# Substitutions in a minibinder against an Ammoniphilus DUF3277 family protein

The target was a DUF3277 family protein from Ammoniphilus.

Target sequence: MQLKDKSLNGVVQTFTLVDSTLTQQGFKRCGKVDAVTYQLNIQDSATQSMYTLIIPTRLESSSSSSPFMVRIGKPLLKKDGRTHKLKPSLKIPESILSAVQSKIAEIADYLQVQK

Starting binder sequence: NKHIVRFVIPLKDAKKILIGFGKEFPEYAKDVKQTLAVPGLSDFDYALQRLYLLLKLLRKRLPDYDVDIYFEVDGDKVNVTIVAVKKN

A model of the two together, with the target as the first chain:
Amino acid sequence: MQLKDKSLNGVVQTFTLVDSTLTQQGFKRCGKVDAVTYQLNIQDSATQSMYTLIIPTRLESSSSSSPFMVRIGKPLLKKDGRTHKLKPSLKIPESILSAVQSKIAEIADYLQVQK
Amino acid sequence: NKHIVRFVIPLKDAKKILIGFGKEFPEYAKDVKQTLAVPGLSDFDYALQRLYLLLKLLRKRLPDYDVDIYFEVDGDKVNVTIVAVKKN
Repeated sequence: MQLKDKSLNGVVQTFTLVDSTLTQQGFKRCGKVDAVTYQLNIQDSATQSMYTLIIPTRLESSSSSSPFMVRIGKPLLKKDGRTHKLKPSLKIPESILSAVQSKIAEIADYLQVQK
Repeated sequence: NKHIVRFVIPLKDAKKILIGFGKEFPEYAKDVKQTLAVPGLSDFDYALQRLYLLLKLLRKRLPDYDVDIYFEVDGDKVNVTIVAVKKN
């Protein structure tokens, strides 16, 4: 499930700033060396459901030298670590959607201030 | 066919491993020197740079393969998986 996000998608920044910002927010690193992916688990205590906020990146710079520049892709939200493609009408609780959108906005604001 | 190689980079050794890569492969020595000149890089930055240069090297030397390098950070180590799959 892709989230409505116009503040973070397409942002280009140094890898170091993106990595430090996201890891300070509790995101875990994984993926390909040229497309680092950041994941944050979010639990809804009311339903005991687990959501995963996923922020993809890819290398933006054509140069092989540091500092790397990366481009942030569209944030994604998964439920219980799985994509529920067999449930296209699955509703996300408003509280979870609001928290995720607030987290995305906070990250985007921080990345813009740090230039 | 498909080839898989796995190894570990201890984060404490990441800078040293990057330096060694530049000595072993002189065509990347300039890239290594440029990385070492950047202030404030973490051990993970050095590990990632070395893996990226390795990806470039493998893609250049194995043009008949789709090569990817995957990683997972596990405390003070980076677990690395290289996957090379023959192109159709």

Every structure and outcome described here is a computed prediction, not an experimental measurement.

## Step 1: phenylalanine 71 to tyrosine

Changing phenylalanine 71 to tyrosine probably impaired binding severely relative to the starting design, the first baseline. In the binder's second strand, Phe71 had packed against target residues Arg29 through Val33 and Val36, and formed a backbone hydrogen bond with Gly31. With tyrosine, no reliable complex could be modeled. The site may have had no room or partner for the added hydroxyl.

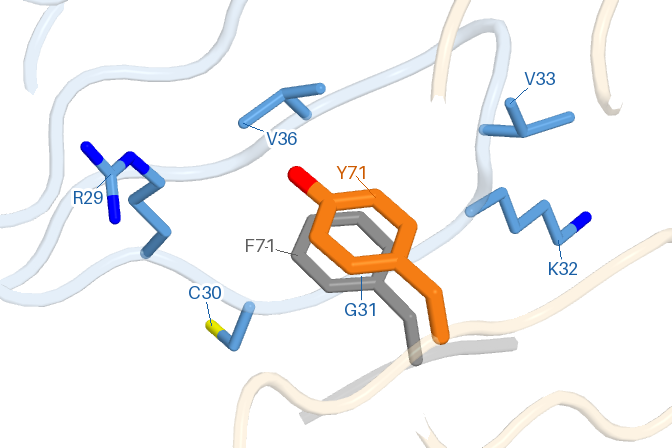
Phenylalanine 71 (gray, old) to tyrosine (orange, new), with target residues Arg29 through Val33 and Val36 in blue. These views use one predicted model apiece and draw its polar contacts as dashes; the text counts only contacts that most of the models share.

## Step 2: aspartate 31 to glutamine

The complex bearing aspartate 31 to glutamine was predicted to be about as tight as the baseline. Asp31, in the binder's second helix, only grazed target Ser64 and Ser65. Glutamine made no lasting contact, and binder Gln34 lost its hydrogen bond to Ser65, suggesting that these interactions contributed little.

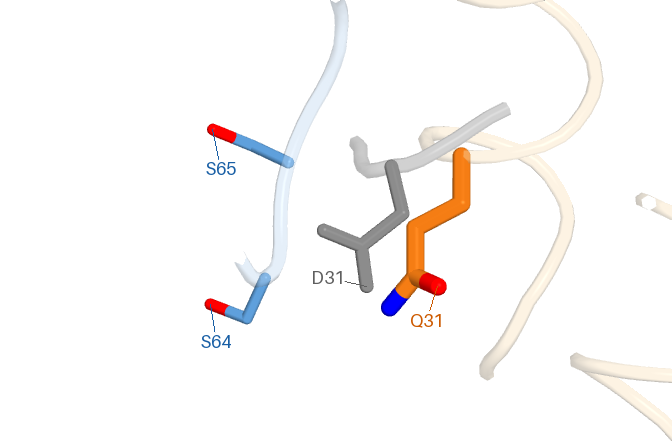
Aspartate 31 to glutamine, beside target Ser64 and Ser65.

## Step 3: glutamine 34 to histidine

Glutamine 34 to histidine was neutral for predicted binding. Also in the second helix, Gln34 had lain against target Ser65 and hydrogen bonded to it, whereas histidine merely brushed Ser65 and Ser66. That bond again seemed dispensable, perhaps because water can satisfy a loop serine equally well.

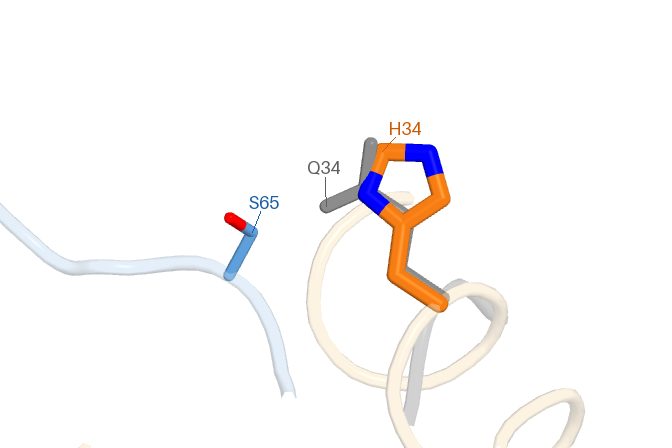
Glutamine 34 to histidine, beside target Ser65.

## Step 4: aspartate 31 to glutamate

Aspartate 31 to glutamate, when modeled, appeared to leave binding unaffected. The longer side chain kept the negative charge and, like aspartate, only skimmed target Ser64 and Ser65.

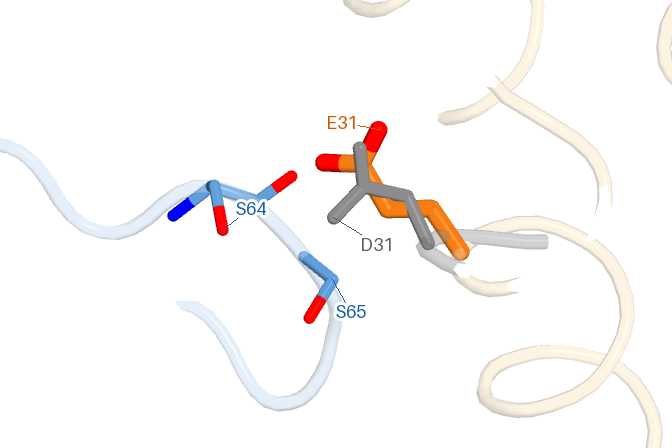
Aspartate 31 to glutamate, with target Ser64 and Ser65.

## Step 5: phenylalanine 71 to glutamate

Phenylalanine 71 to glutamate brought a probable impairment. Glutamate formed a salt bridge with target Arg29 and still touched Val33, but lost the ring's other packing and the backbone bond to Gly31. Binder Tyr70 gained contact with Gly31, while binder Leu48 and Leu55 separated from target Val36 and Val33, respectively. The ion pair apparently could not repay the lost packing and strand pairing.

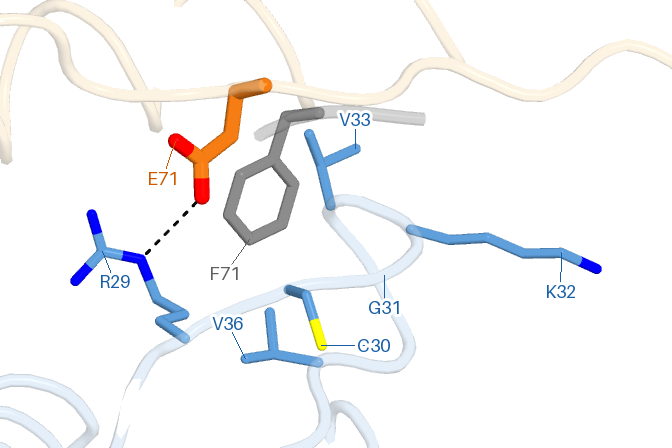
Phenylalanine 71 to glutamate, with target Arg29 through Val33 and Val36.

## Step 6: leucine 55 to isoleucine

With leucine 55 changed to isoleucine, the complex was likely looser than the baseline. Leu55, in the binder's third helix, had rested on target Val33 and Asp34; isoleucine reached only Val33. Isoleucine branches closer to the backbone, which may have suited both the helix and this surface less well.

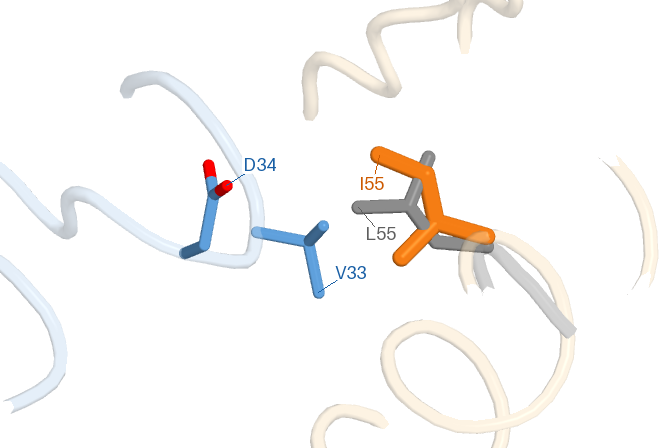
Leucine 55 to isoleucine, against target Val33 and Asp34.

## Step 7: leucine 51 to valine

Leucine 51 to valine was unfavorable for predicted binding. Both side chains reached target Val33 from the third helix, and only the bond from binder Gln34 to target Ser65 disappeared. Since that bond had seemed dispensable, the contacts did not explain the result. Valine's smaller size or weaker helix preference may have mattered.

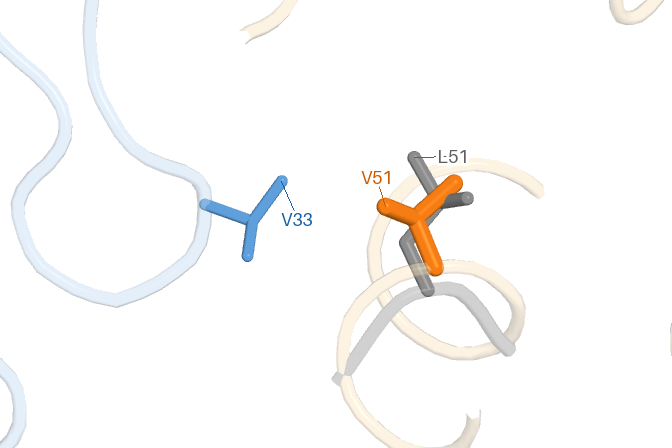
Leucine 51 to valine, against target Val33.

## Step 8: phenylalanine 44 to histidine

In the model, phenylalanine 44 to histidine appeared to impair binding greatly. Phe44, in the third helix, had leaned on target Phe15 and Arg29; with histidine, the binder found no dependable placement. A smaller, more polar ring was presumably a poor partner for Phe15 and the aliphatic stem of Arg29.

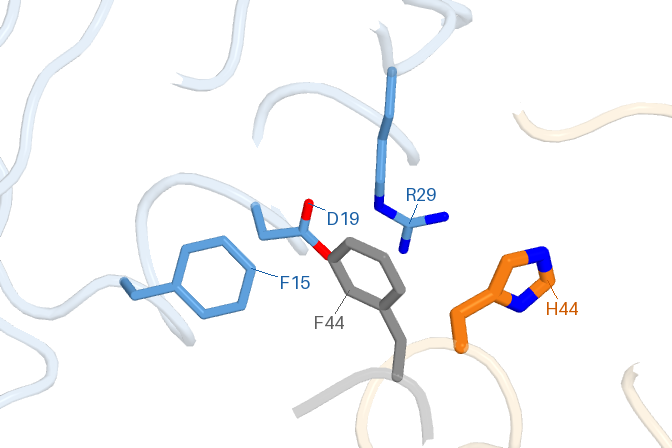
Phenylalanine 44 to histidine, near target Phe15, Asp19 and Arg29.

## Step 9: glutamine 49 to serine

Glutamine 49 to serine gave a probable improvement and was carried into the baseline. From the third helix, Gln49 had hydrogen bonded to the backbone of target Ser64 and touched Phe68. Serine bonded to target Ser66 instead. In addition, binder Asp31 and Leu53 settled against target Ser64, and binder Thr35 gained a hydrogen bond to the Ser66 backbone. The shorter side chain may have let the target's serine-rich loop nestle closer to both helices.

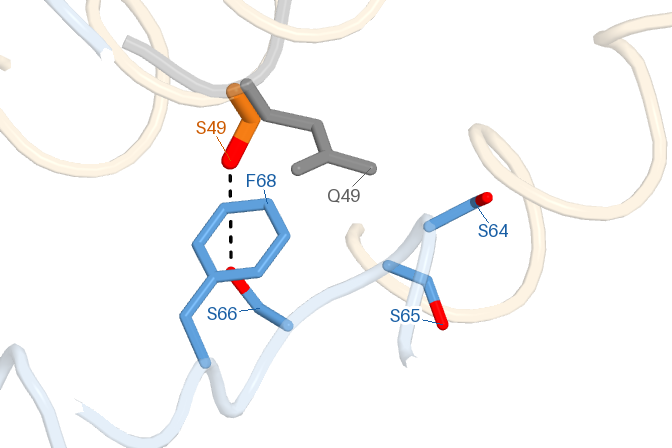
Glutamine 49 to serine, with target Ser64, Ser65, Ser66 and Phe68.

## Step 10: leucine 48 to arginine

The complex bearing leucine 48 to arginine was likely looser than the new baseline. Leu48, in the third helix, had packed among target Phe15, Val33 and Val36. Arginine retained Phe15 and Val36, reached Leu59, and traded packing on Val33 for a hydrogen bond to its backbone. Binder Tyr52 gained contact with target Ser64, but Thr35 lost its packing on target Ser66 and Ser49 its bond there. Placing a charge in this hydrophobic patch probably cost more than the new contacts returned.

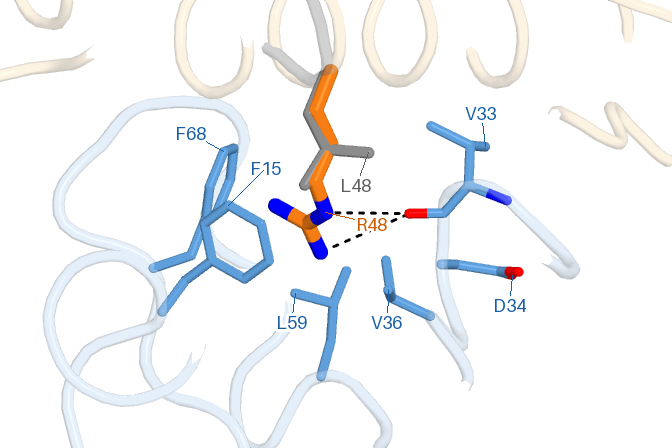
Leucine 48 to arginine, among target Phe15, Val33, Asp34, Val36, Leu59 and Phe68.

## Step 11: aspartate 31 to tyrosine

Aspartate 31 to tyrosine was predicted to be unfavorable for binding. Aspartate had been resting on target Ser64, whereas tyrosine lay against Ser66 and Phe68. Binder Gln34 lost its bond to target Ser65, and Thr35 lost both its bond and its packing at Ser66. The bulky ring seemed to displace the loop, although glutamine and glutamate had been tolerated here in the starting design.

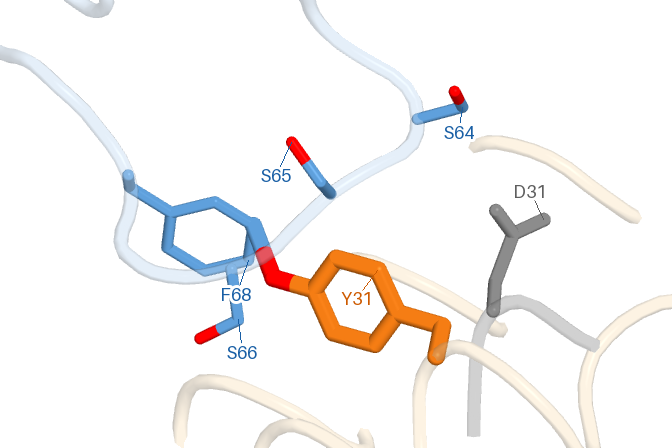
Aspartate 31 to tyrosine, with target Ser64, Ser65, Ser66 and Phe68.

## Step 12: tyrosine 52 to aspartate

Modeling tyrosine 52 to aspartate indicated a large loss of binding. Tyr52, in the third helix, had spanned target Asp34, Leu59 and Phe68, while aspartate scarcely reached Val33. Binder Asp31 and Thr35 also let go of the serine-rich loop, and a new backbone bond between binder Val73 and target Arg29 did not compensate. The substitution probably left hydrophobic surface uncovered and put a negative charge near target Asp34.

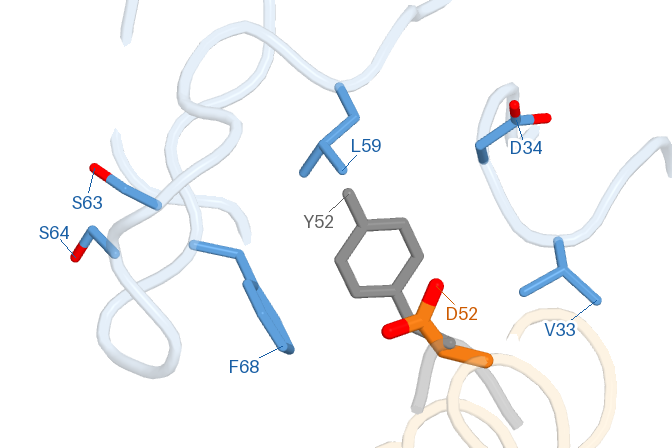
Tyrosine 52 to aspartate, near target Val33, Asp34, Leu59, Ser63, Ser64 and Phe68.

## Step 13: phenylalanine 44 to tryptophan

Phenylalanine 44 to tryptophan probably made no net difference, and the baseline stood. Tryptophan preserved the packing on target Phe15 and Arg29, though binder Leu48 lost contact with target Val36 and Ser49 lost its bond to target Ser66. Together with the histidine result, this suggested that the site needed a large, mostly nonpolar ring.

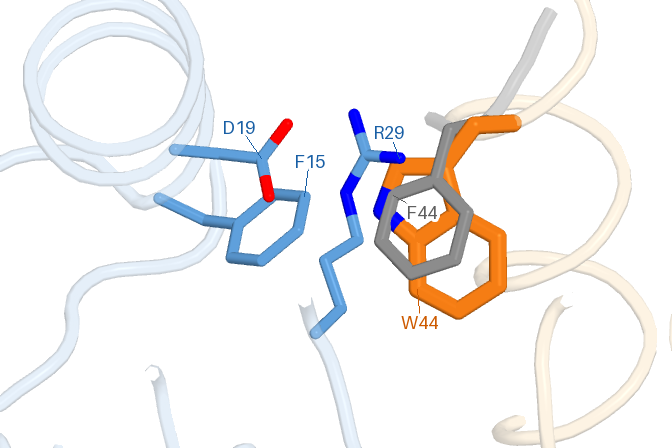
Phenylalanine 44 to tryptophan, near target Phe15, Asp19 and Arg29.

## Step 14: phenylalanine 71 to leucine

With phenylalanine 71 changed to leucine, the complex was likely tighter, and this substitution joined Ser49 in the baseline. Leucine packed only on target Cys30 and Val33 but kept the backbone bond to Gly31. Binder Val73 gained a backbone bond to target Arg29, while binder Leu48 and Leu55 lost touch with target Val36 and Asp34, respectively. A compact nonpolar side chain may have allowed the strands to pair further along their length, whereas tyrosine had added bulk and glutamate charge.

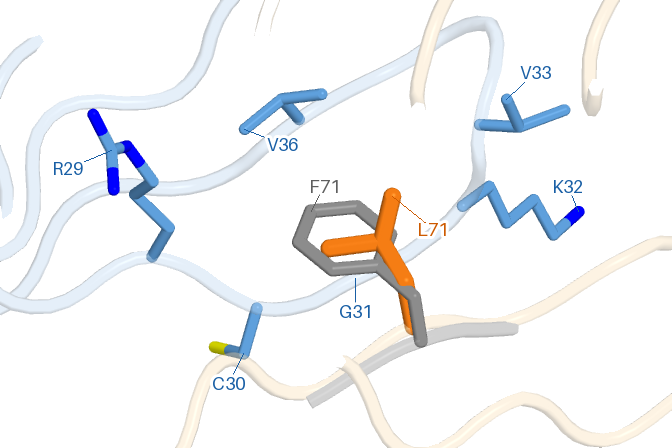
Phenylalanine 71 to leucine, with target Arg29 through Val33 and Val36.

## Step 15: valine 38 to arginine

Valine 38 to arginine was unfavorable for computed binding. Val38, in a binder loop, had only lightly touched target Ser66 and Pro67. Arginine packed against both, but the hydrogen bond from binder Ser49 to Ser66 vanished. That loss had been tolerated in step 13, so it was at most a partial explanation.

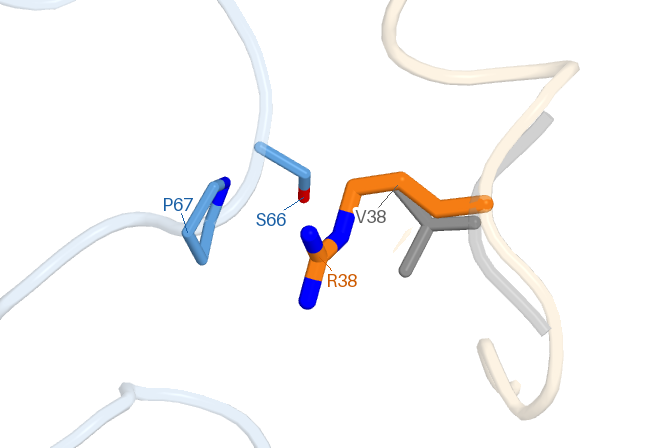
Valine 38 to arginine, beside target Ser66 and Pro67.

## Step 16: leucine 51 to tyrosine

Leucine 51 to tyrosine, as modeled, appeared to leave binding unchanged and was not retained. Tyrosine made only glancing contact with target Val33, where leucine had packed. Binder Phe44, Leu48 and Leu55 gained contacts with target Val36, Phe68 and Asp34, respectively, while Phe44 left target Asp19 and Leu71 left target Cys30. These shifts may have offset one another.

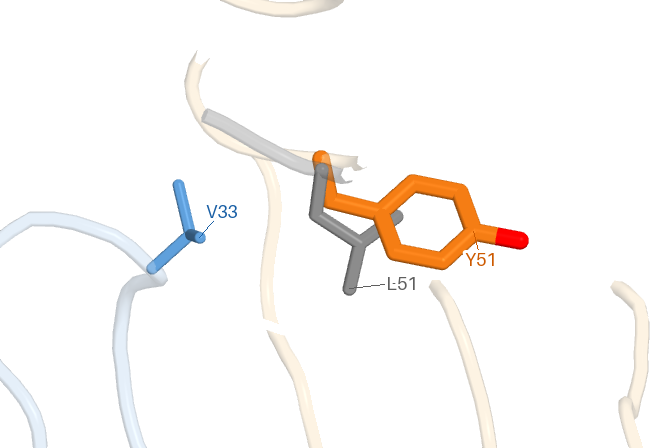
Leucine 51 to tyrosine, against target Val33.

## Step 17: glutamine 34 to glutamate

Glutamine 34 to glutamate probably had no effect on binding, and the baseline kept glutamine. The similarly shaped glutamate maintained the hydrogen bond to target Ser65, and its charge brought no evident gain or penalty.

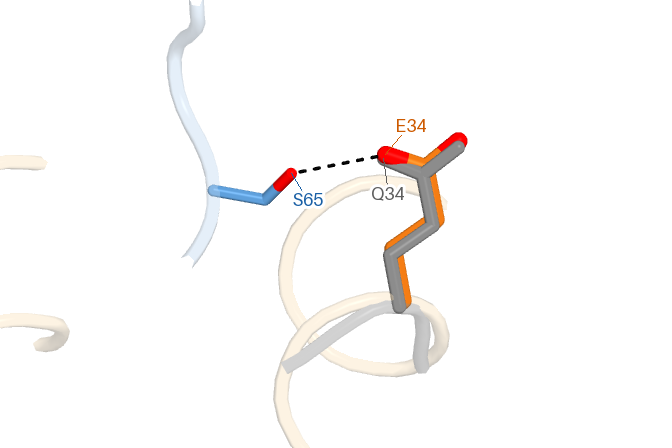
Glutamine 34 to glutamate, beside target Ser65.

## Step 18: leucine 71 to proline

The complex bearing leucine 71 to proline was likely far looser than the baseline. Proline, which has no backbone amide hydrogen, still touched target Val33 but lost the bond to Gly31 and the packing on Cys30. Binder Leu48 and Leu51 came away from Val33, Phe44 left target Asp19, and binder Asp68 approached the like-charged target Asp34. New contacts from binder Ser49 to target Phe68 and from Leu55 to Asp34 did not make up for this. Broken strand pairing had presumably unsettled the wider interface.

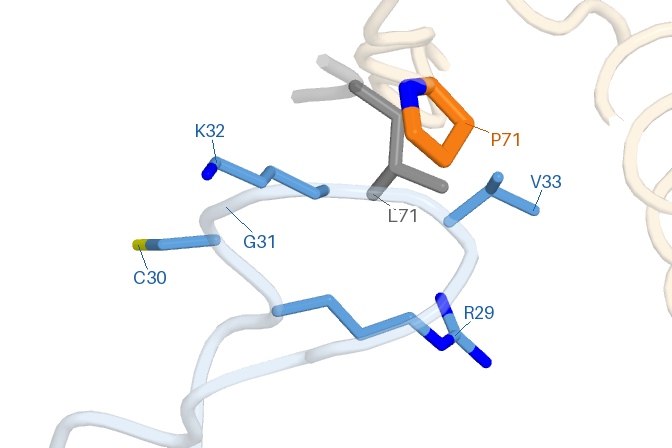
Leucine 71 to proline, along target Arg29 through Val33.

## Step 19: leucine 55 to isoleucine

Leucine 55 to isoleucine, now alongside Ser49 and Leu71, was again unfavorable for predicted binding. Both side chains touched only target Val33, but with isoleucine, binder Leu71 lost its own contact with that residue. Because Leu55 no longer reached target Asp34 in this baseline, a poorer fit around Val33 or within the helix better explained both isoleucine results.

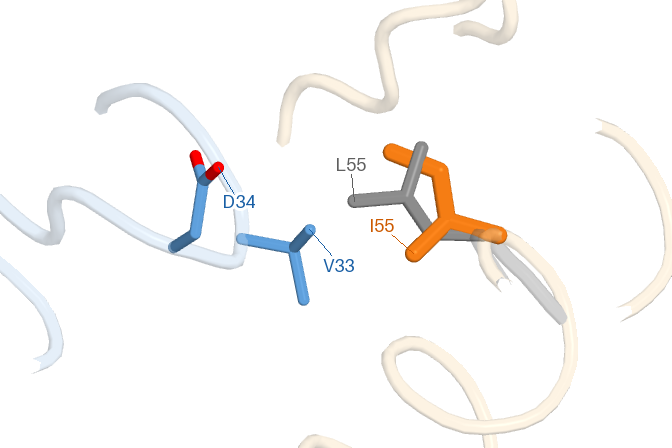
Leucine 55 to isoleucine in the updated baseline, with target Val33 and Asp34.

## The resulting design

The best design came from step 14 and combined glutamine 49 to serine with phenylalanine 71 to leucine. It was predicted to bind far better than the starting design, and its interface was modeled with confidence.

Final binder sequence: NKHIVRFVIPLKDAKKILIGFGKEFPEYAKDVKQTLAVPGLSDFDYALSRLYLLLKLLRKRLPDYDVDIYLEVDGDKVNVTIVAVKKN

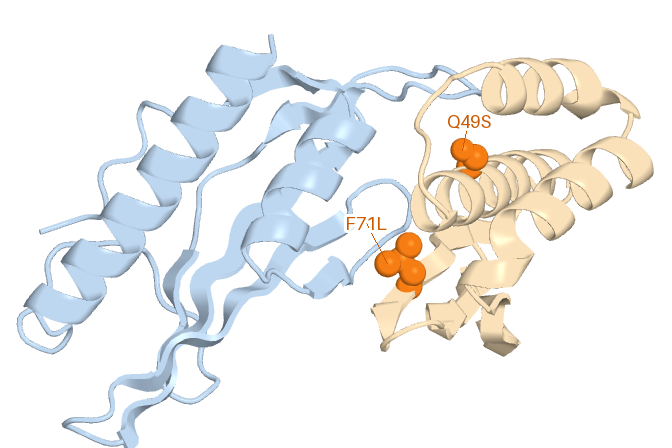
The final complex, with the target in pale blue, the binder in pale orange and the substituted side chains, Ser49 and Leu71, as orange spheres.

## What the predictions favor against this target

The predictions favored a binder strand paired with the target's backbone, with binder positions 69, 71 and 73 bonding to target Val33, Gly31 and Arg29. Position 71 did best with the compact, nonpolar leucine; phenylalanine served less well, and tyrosine, glutamate and proline were disfavored.

Beside that strand, they favored hydrophobic side chains on the third helix: phenylalanine or tryptophan at 44 against target Phe15 and Arg29, leucines at 48 and 55 around Val33, leucine or tyrosine at 51, and tyrosine at 52 over Leu59 and Phe68. The choices to avoid were histidine at 44, charged residues at 48 or 52, and the beta-branched valine at 51 or isoleucine at 55. Salt bridges from binder Arg59 and Asp68 to target Asp34 and Lys32 were present in the first and final models but were not tested directly.

At the target's serine-rich loop, the predictions favored a small polar residue, serine, at binder position 49. Positions 31 and 34 accepted several polar side chains, while tyrosine at 31 and arginine at 38 weakened predicted binding despite making new contacts.